# Substitutions in a nanobody against a Bacteroidota RING-type domain

A phenylalanine on one of the target's helices was the landmark of this site, with acidic residues on one side and a patch of strands on the other. The target was a RING-type domain-containing protein from Bacteroidota, possibly just one domain of it, and the binder was a 126-residue nanobody. All structures and binding outcomes here were computed, and none was measured.

Target sequence: MSQKFVECGQHGKQEMALICTHLAHSVSGDTPLGFHEHDEGDMGRPDAWCDQCNMVLDKAETEDELDEWFTSCDHKIVCVNCWDEVKIQNINTSDE

Starting nanobody: QVQLQESGGGLVQAGGSLRLSCAASGNIASILETGWYRQAPGKERELVASIYIDYNTKYADSVKGRFTISRDNAKNTVYLQMNSLKPEDTAVYYCAAERRRYSKSYYYSAESEDYWGQGTQVTVSS

The predicted pose of the binder on its target:
Amino acid sequence: MSQKFVECGQHGKQEMALICTHLAHSVSGDTPLGFHEHDEGDMGRPDAWCDQCNMVLDKAETEDELDEWFTSCDHKIVCVNCWDEVKIQNINTSDE
Amino acid sequence: QVQLQESGGGLVQAGGSLRLSCAASGNIASILETGWYRQAPGKERELVASIYIDYNTKYADSVKGRFTISRDNAKNTVYLQMNSLKPEDTAVYYCAAERRRYSKSYYYSAESEDYWGQGTQVTVSS
Repeated sequence: MSQKFVECGQHGKQEMALICTHLAHSVSGDTPLGFHEHDEGDMGRPDAWCDQCNMVLDKAETEDELDEWFTSCDHKIVCVNCWDEVKIQNINTSDE
Repeated sequence: QVQLQESGGGLVQAGGSLRLSCAASGNIASILETGWYRQAPGKERELVASIYIDYNTKYADSVKGRFTISRDNAKNTVYLQMNSLKPEDTAVYYCAAERRRYSKSYYYSAESEDYWGQGTQVTVSS
């Protein structure tokens, strides 16, 4: 597939990644929101979402409900380095 | 399934304007990107402009400042406004969309699916 890039204020021109709006607005030092990502093999950074969005996903059963879930996440484009930072900030370590 | 229907192509004099439309139907809720590509005879297809689910846009260097991509969610339509057209803009213009398809499997998985329109001819005469 074609390469996709974004201009990141902190990291310059980087490959794109997709995260839910809650992760995109998360702040270092606040309570972690959880971090979930789809299982996509060797694809770059997978789409990612927080615990709240994941609870909605768990209730979705049909393809239409999965599409509605995707829309409800209100996804934001970030760079792959921002994706990595958001993961570190929001990963739940209490589950071992 | 996503269906894309282009319109708005045609013949125009250099310096003129055209607006291309790409109407989408089907499973459109999970489209993450819609874009315009063009292919001139003897050349490879190239990205012209794209618009993402969060309204981020991208443009080829050759069209920056002259072309504008936009999206009307009420009509499920993406537009390409082409101003100050040049003979080198002559090409078949294709609308394309990338959709995420999620499935509940052993672990949540997603695939990208690409959809293409049939193309619309733009011819810019000198």

Numbering runs sequentially along each chain, with no antibody scheme. That phenylalanine, Phe70, was initially touched by all three binder loops: Ser30 in CDR1, Ile53 in CDR2, and Arg100 and Tyr102 in CDR3. Each round was built on and compared with the best design so far, called the parent sequence.

## Round 1: Ala29 to Pro, Asp54 to Gly, Tyr108 to Asp

According to the prediction, these substitutions together made the binder worse at holding the target. In CDR1, Pro29 lost alanine's backbone hydrogen bond to target Thr71. In CDR2, Gly54 gave up aspartate's packing on target Lys76 and Ile77 and its bond to the Ile77 backbone. In CDR3, Asp108 lost tyrosine's contacts with target Leu57 and Asp58. With losses in every loop, no single culprit could be named.

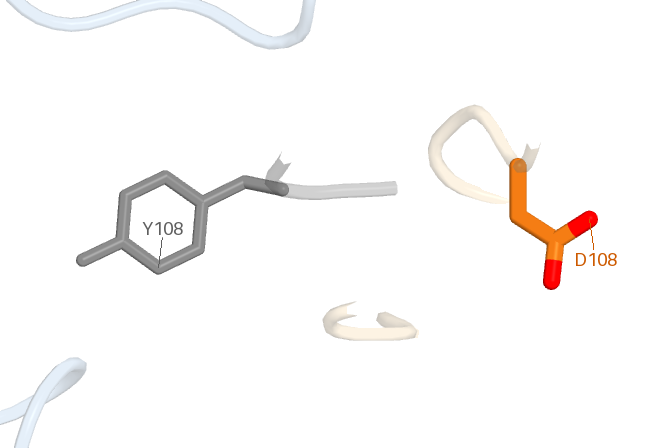
Tyr108 to Asp, with the old binder laid onto the new pose, the old side chain gray and the new one orange; target residues, blue in these close-ups, are too distant to appear here. Throughout, dashed lines are the polar contacts of just the one model drawn; the text counts only contacts that most of the models share.

## Round 2: Glu111 to Lys

Our model estimated that this CDR3 charge reversal left binding about the same, so it was not kept. Binder Ser109 picked up packing on target Glu40, but neither side chain at 111 made steady contact. A positive charge there was probably too loosely placed to exploit the acidic surface.

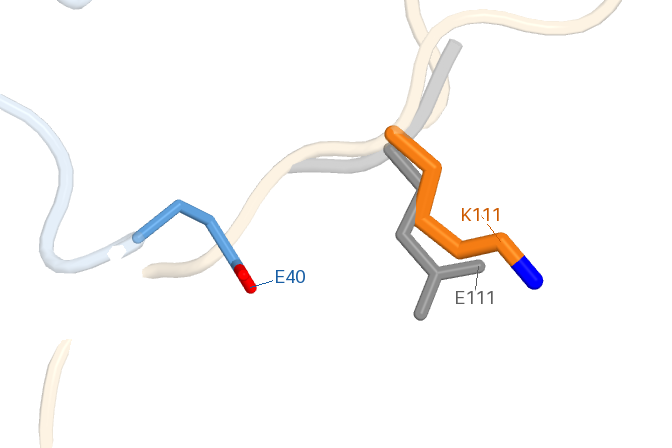
Glu111 to Lys, shown with target Glu40.

## Round 3: Asn27 to Thr

With Thr27 installed in CDR1, the binder was predicted to be roughly equivalent, and the parent sequence stayed. Asparagine had only grazed target Asp64 and Asp67, and threonine grazed Asp67, so little seemed to be at stake.

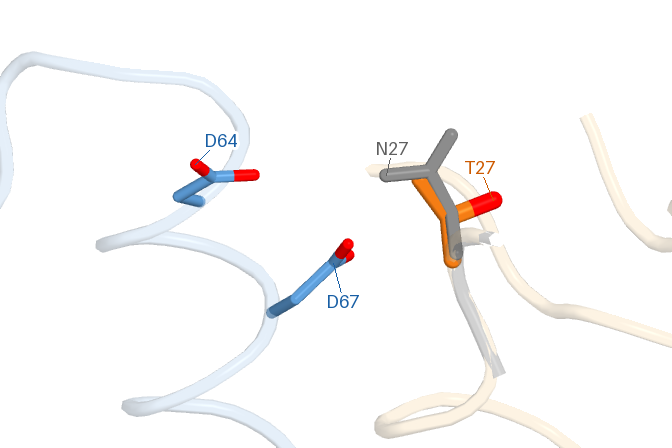
Asn27 to Thr, shown with target Asp64 and Asp67.

## Round 4: Arg100 to Asn

This CDR3 substitution seemed to hurt predicted binding badly and was discarded. Arginine had formed a salt bridge with target Asp47 while lying against Phe70. The variant could not be placed reliably, but a short, neutral asparagine would presumably lack both the reach and the charge for that double job.

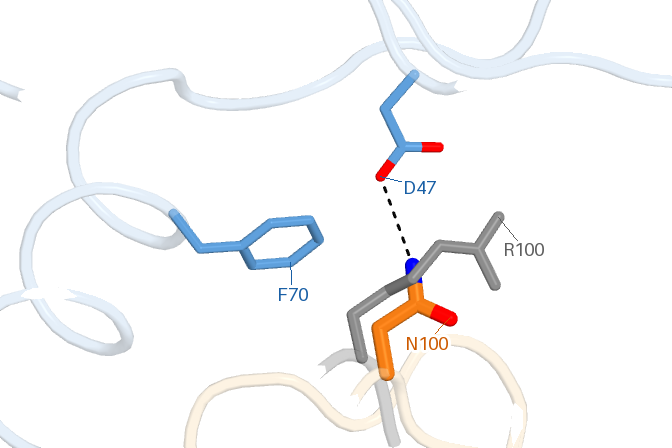
Arg100 to Asn, shown with target Asp47 and Phe70.

## Round 5: Asp54 to Asn, Tyr108 to Gly

This pair appeared to impair binding in the model and was dropped. Asparagine removed the charge beside target Lys76 and Ile77, while glycine removed the ring and hydroxyl that had engaged target Leu57 and Asp58. Either could have mattered, and the pose was too uncertain to show new contacts.

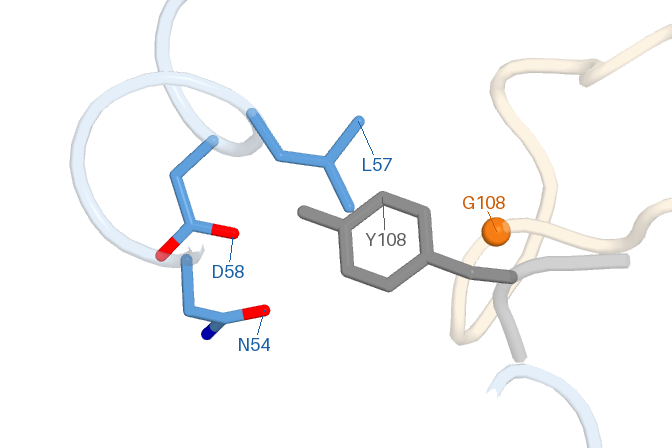
Tyr108 to Gly, shown with target Asn54, Leu57 and Asp58.

## Round 6: Ser103 to Gly

The prediction was that Gly103 left the binder worse at holding the target, so serine stayed. Both residues only brushed target Leu66. However, neighboring binder Lys104 lost its packing on Leu66 and its bond to the Leu57 backbone, and binder Ser30 lost its bond to target Asp67. Glycine's flexibility may have unsettled this part of CDR3.

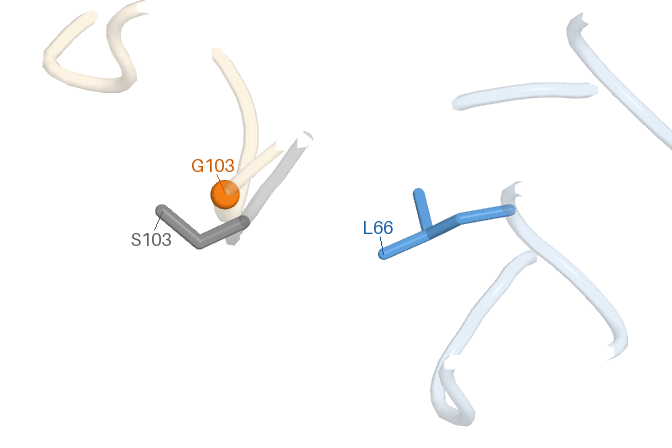
Ser103 to Gly, shown with target Leu66.

## Round 7: Asp54 to Ser, Tyr108 to His

Our model estimated that this combination diminished binding, and it was set aside. No dependable pose emerged. Serine might have fallen short of target Lys76 and Ile77, or histidine short of target Leu57 and Asp58, but the two effects could not be separated.

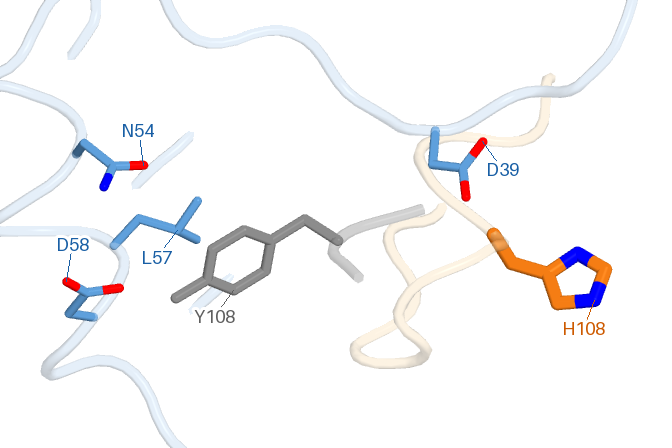
Tyr108 to His, with the variant laid onto the earlier design's pose, shown with target Asp39, Asn54, Leu57 and Asp58.

## Round 8: Ala29 to Ser, Ser109 to Gly, Asp114 to Tyr

With these three installed, the binder was predicted to be about equivalent, and none was carried forward. Ser29 kept the backbone bond to target Thr71 and added packing on Asp67. In CDR3, Gly109 remained marginal near target His38, and Tyr114 rested on target Met1 as aspartate had. The existing contacts largely survived, which fit the outcome.

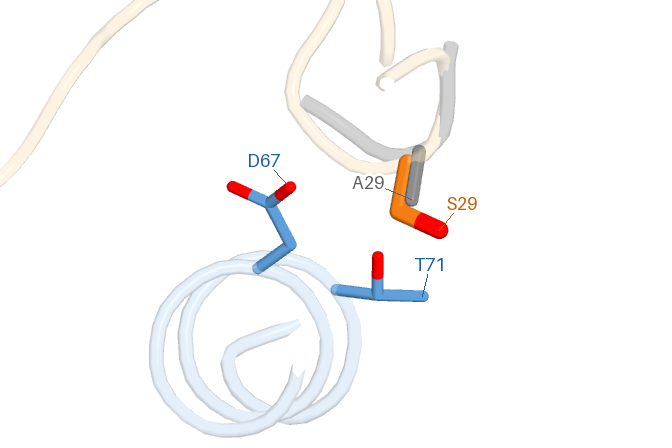
Ala29 to Ser, shown with target Asp67 and Thr71.

## Round 9: Asn27 to Ser

This substitution seemed to do little to predicted binding and was not kept. Like threonine, serine only skimmed target Asp67. Binder Asp114 also lost its contact with target Met1, suggesting that this contact was dispensable.

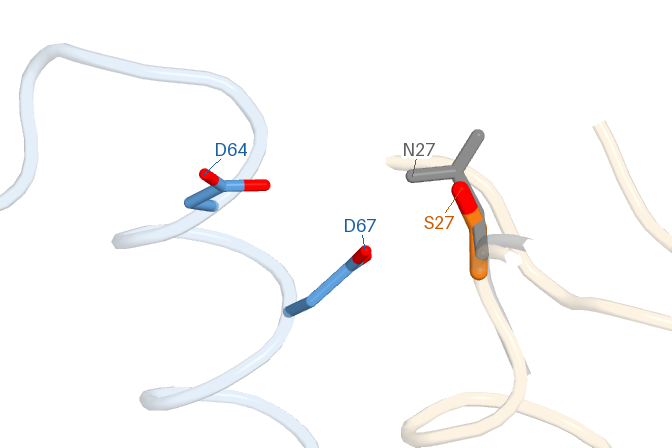
Asn27 to Ser, shown with target Asp64 and Asp67.

## Round 10: Leu32 to Tyr

Modeled in CDR1, Tyr32 appeared to enhance binding, and it entered the parent sequence. Leucine had made no steady contact, whereas tyrosine packed on target Lys4 and Leu18. Binder Ile53 also gained packing on target His75. The longer aromatic side chain probably reached nonpolar surface on the strands that leucine had left uncovered.

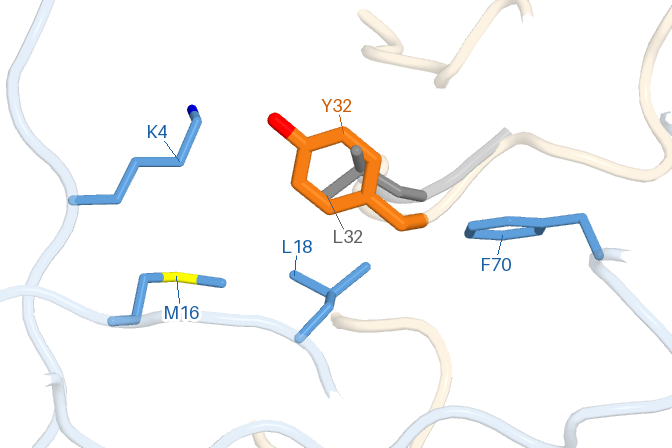
Leu32 to Tyr, shown with target Lys4, Met16, Leu18 and Phe70.

## Round 11: Tyr108 to Arg

According to the prediction, Arg108 made the binder no better or worse, so tyrosine stayed. Tyrosine had packed on target Leu57 and hydrogen-bonded to the side chain and backbone of Asp58. Arginine kept the packing, formed a salt bridge with Asp58 and bonded to target Asn54. This looked like an even trade between long side chains with polar tips.

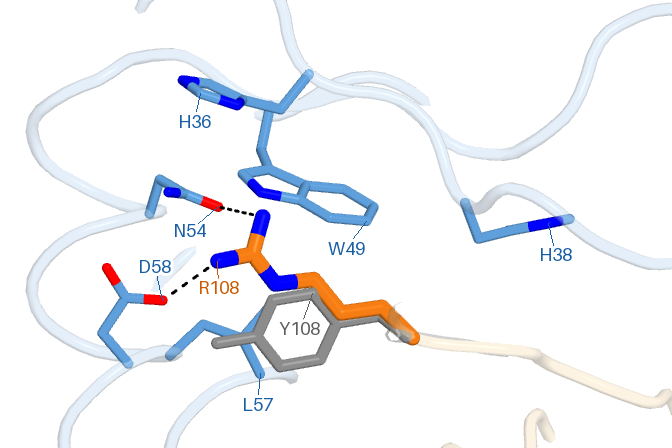
Tyr108 to Arg, shown with target residues including Asn54, Leu57 and Asp58.

## Round 12: Asp54 to Leu, Lys58 to Arg

Our model estimated that these CDR2 substitutions sharply diminished binding, and both were discarded. Binder Lys58 had packed on target Phe5 and bonded to its backbone, while Asp54 had bonded to the backbone of target Ile77. The new pose was unreliable. Leucine's side chain cannot hydrogen-bond, making it a plausible suspect, though arginine could have contributed.

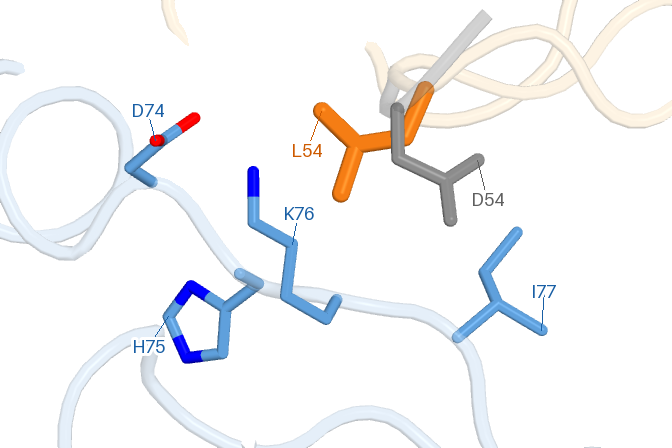
Asp54 to Leu, shown with target Asp74, His75, Lys76 and Ile77.

## Round 13: Ser109 to Tyr

With Tyr109 installed in CDR3, the design was predicted to be a superior binder and became the parent sequence. Serine had grazed target His38, and tyrosine merely grazed Asp39 and Glu40 in the same loop. Those faint contacts did not explain the gain.

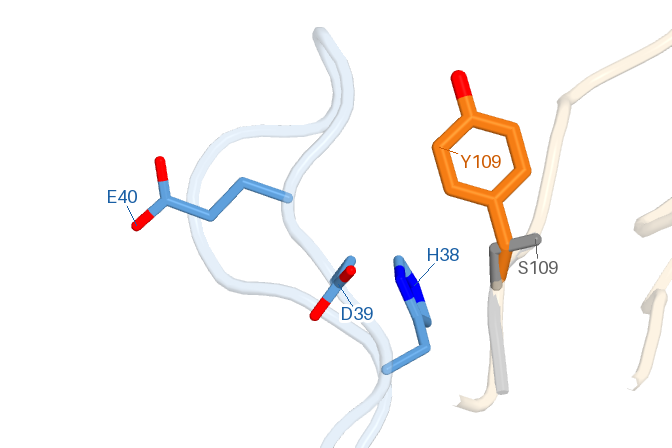
Ser109 to Tyr, shown with target His38, Asp39 and Glu40.

## Round 14: Ala29 to Ser, Lys58 to Leu, Asp114 to Ser

This trio seemed to help predicted binding, and all three were kept. Ser29 preserved the backbone bond to target Thr71 but lost packing on Asp67, and Ser114 made no steady contact. Binder Leu58 still packed on target Phe5, while binder Tyr52 took over from lysine in bonding to the Phe5 backbone. Binder Tyr32 gained packing on target Met16, though binder Arg99 lost a salt bridge to target Glu63. A better fit on the strands was plausible, but no substitution could be credited alone.

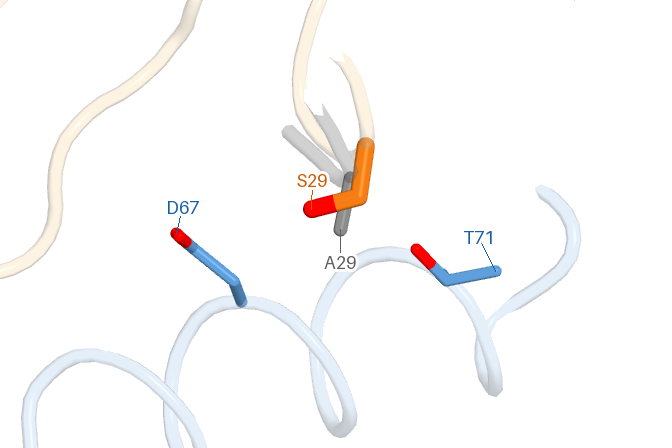
Ala29 to Ser, shown with target Asp67 and Thr71.

## Round 15: Tyr52 to Asp

In the model, this CDR2 substitution appeared to impair binding severely, and it was dropped. Tyrosine had bonded to the target's Phe5 backbone and packed on Met16 and Ile77. Aspartate kept only the Ile77 contact, and binder Tyr102 lost target His38. New packing by binder Ile53 on Ile77 and Arg100 on Leu18 did not compensate. A small, charged group was probably a poor cover for this hydrophobic patch.

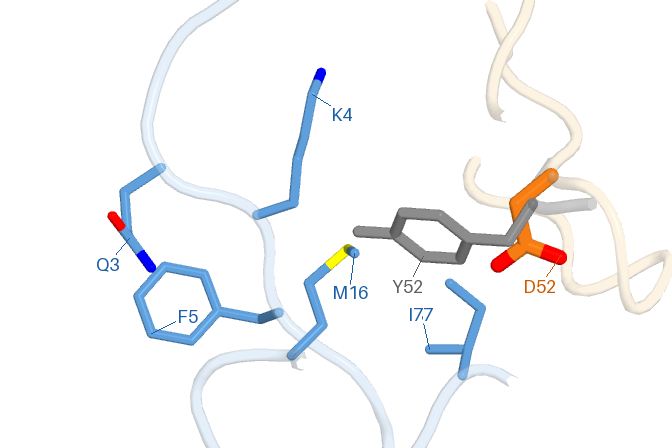
Tyr52 to Asp, shown with target residues including Phe5, Met16 and Ile77.

## Round 16: Ser30 to Asn, Tyr107 to Phe

The prediction had this pair making the binder better at holding the target, and both joined the parent sequence. Ser30 had by then only packed on target Phe70. Asn30 kept that contact and also packed on and hydrogen-bonded to Asp67, as its longer amide side chain might allow. In CDR3, Phe107 packed on target Asp39, which tyrosine had been only brushing. Either substitution, or both, could have supplied the gain.

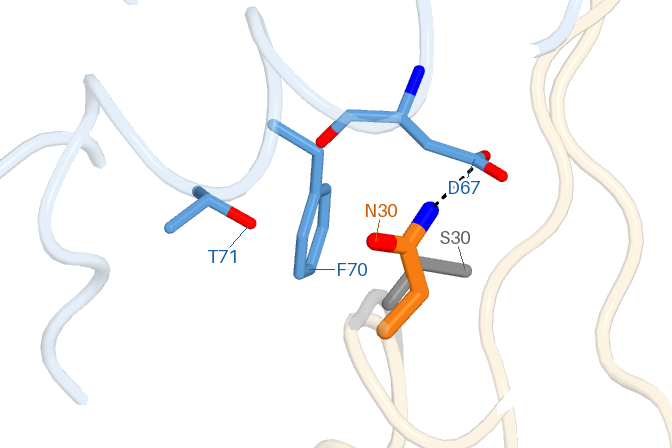
Ser30 to Asn, shown with target Asp67, Phe70 and Thr71.

## Round 17: Ile53 to Met

Our model estimated that Met53 in CDR2 left binding essentially unchanged, so isoleucine stayed. Methionine kept the packing on target His75 and reached Phe70, while binder Asn30 gained a bond to target Thr71. Either hydrophobic side chain apparently served, and the extra contacts brought no clear benefit.

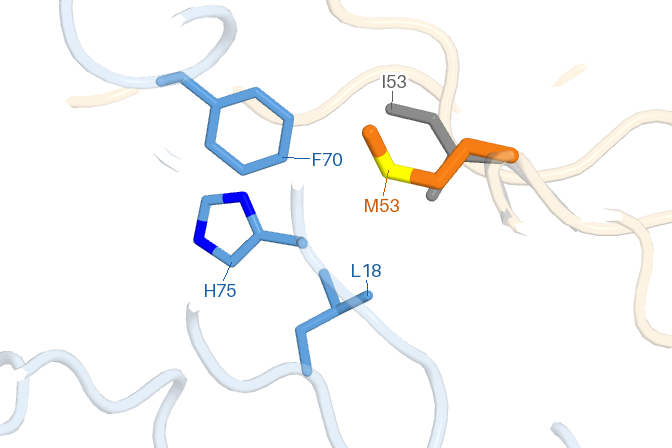
Ile53 to Met, shown with target Leu18, Phe70 and His75.

## Round 18: Arg100 to Lys, Ala110 to Asn

With these CDR3 substitutions installed, the design was predicted to be an inferior binder and was not kept. Lys100 retained the salt bridge to target Asp47 and the Phe70 packing, and added Leu18. Asn110 still packed on target His38 and also bonded to Asp47. However, binder Tyr102 lost His38, and binder Tyr108 lost its backbone bond to target Asp39 and its bond to Asp58. The local gains may have come at the cost of shifting the loop, though which substitution was responsible remained unclear.

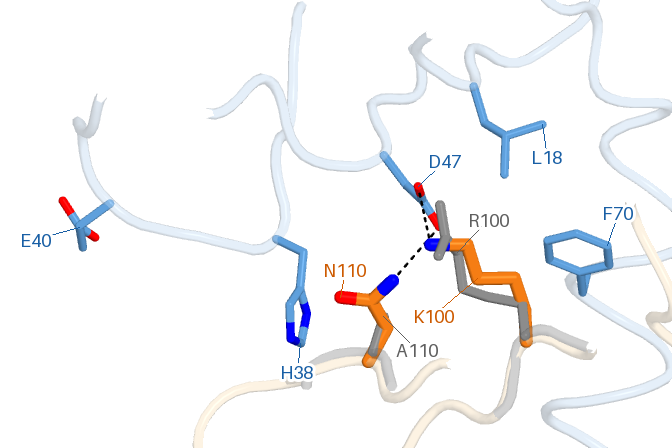
Arg100 to Lys and Ala110 to Asn, shown with target Leu18, His38, Glu40, Asp47 and Phe70.

## The resulting design

The best design was the parent sequence from round 16. It carried Ala29 to Ser, Ser30 to Asn, Leu32 to Tyr, Lys58 to Leu, Tyr107 to Phe, Ser109 to Tyr and Asp114 to Ser. It was predicted to bind far better than the starting nanobody, with a confidently modeled interface.

Final sequence: QVQLQESGGGLVQAGGSLRLSCAASGNISNIYETGWYRQAPGKERELVASIYIDYNTLYADSVKGRFTISRDNAKNTVYLQMNSLKPEDTAVYYCAAERRRYSKSYFYYAESESYWGQGTQVTVSS

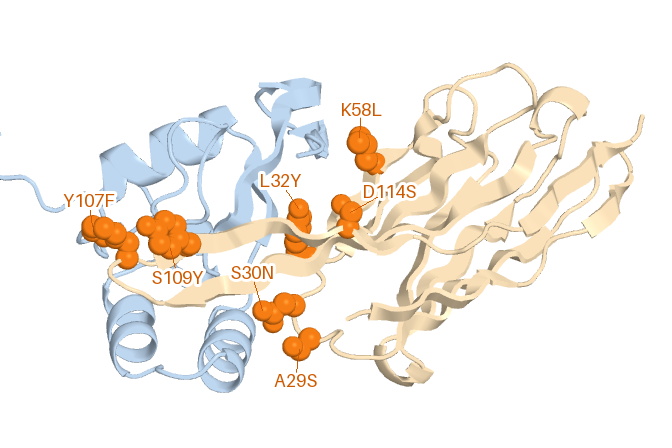
The whole final complex, with the target pale blue, the binder pale orange and the side chains that differ from the start as orange spheres.

## What this target wanted from a binder

Around target Phe70, the predictions favored long, positive or aromatic side chains. Binder Arg100 spanned Asp47 and Phe70, while Arg99 and Arg101 paired with target Asp67 and Glu63. Binder Tyr102, never varied, bonded to Asp47 and packed among His38, Trp49, Leu66, Trp69 and Phe70. At binder position 108, tyrosine and arginine both suited target Leu57 and Asp58.

On the strands, the predictions favored tyrosines at binder positions 32 and 52, covering target Met16, Leu18 and Ile77, with a hydrophobic residue at 53. Binder Glu33 and Glu98, also never varied, paired with target Lys4. Tyr109 was favored without a clear structural reason, and Asn30, Leu58 and Phe107 only as parts of combinations.

The predictions argued against asparagine at binder position 100, aspartate at 52 and glycine at 103. Every design that replaced binder Asp54 also fared worse, although that residue was never changed alone. The substitutions tried at peripheral positions 27 and 111 offered little, and new contacts were no guarantee of a predicted gain when established ones were lost elsewhere.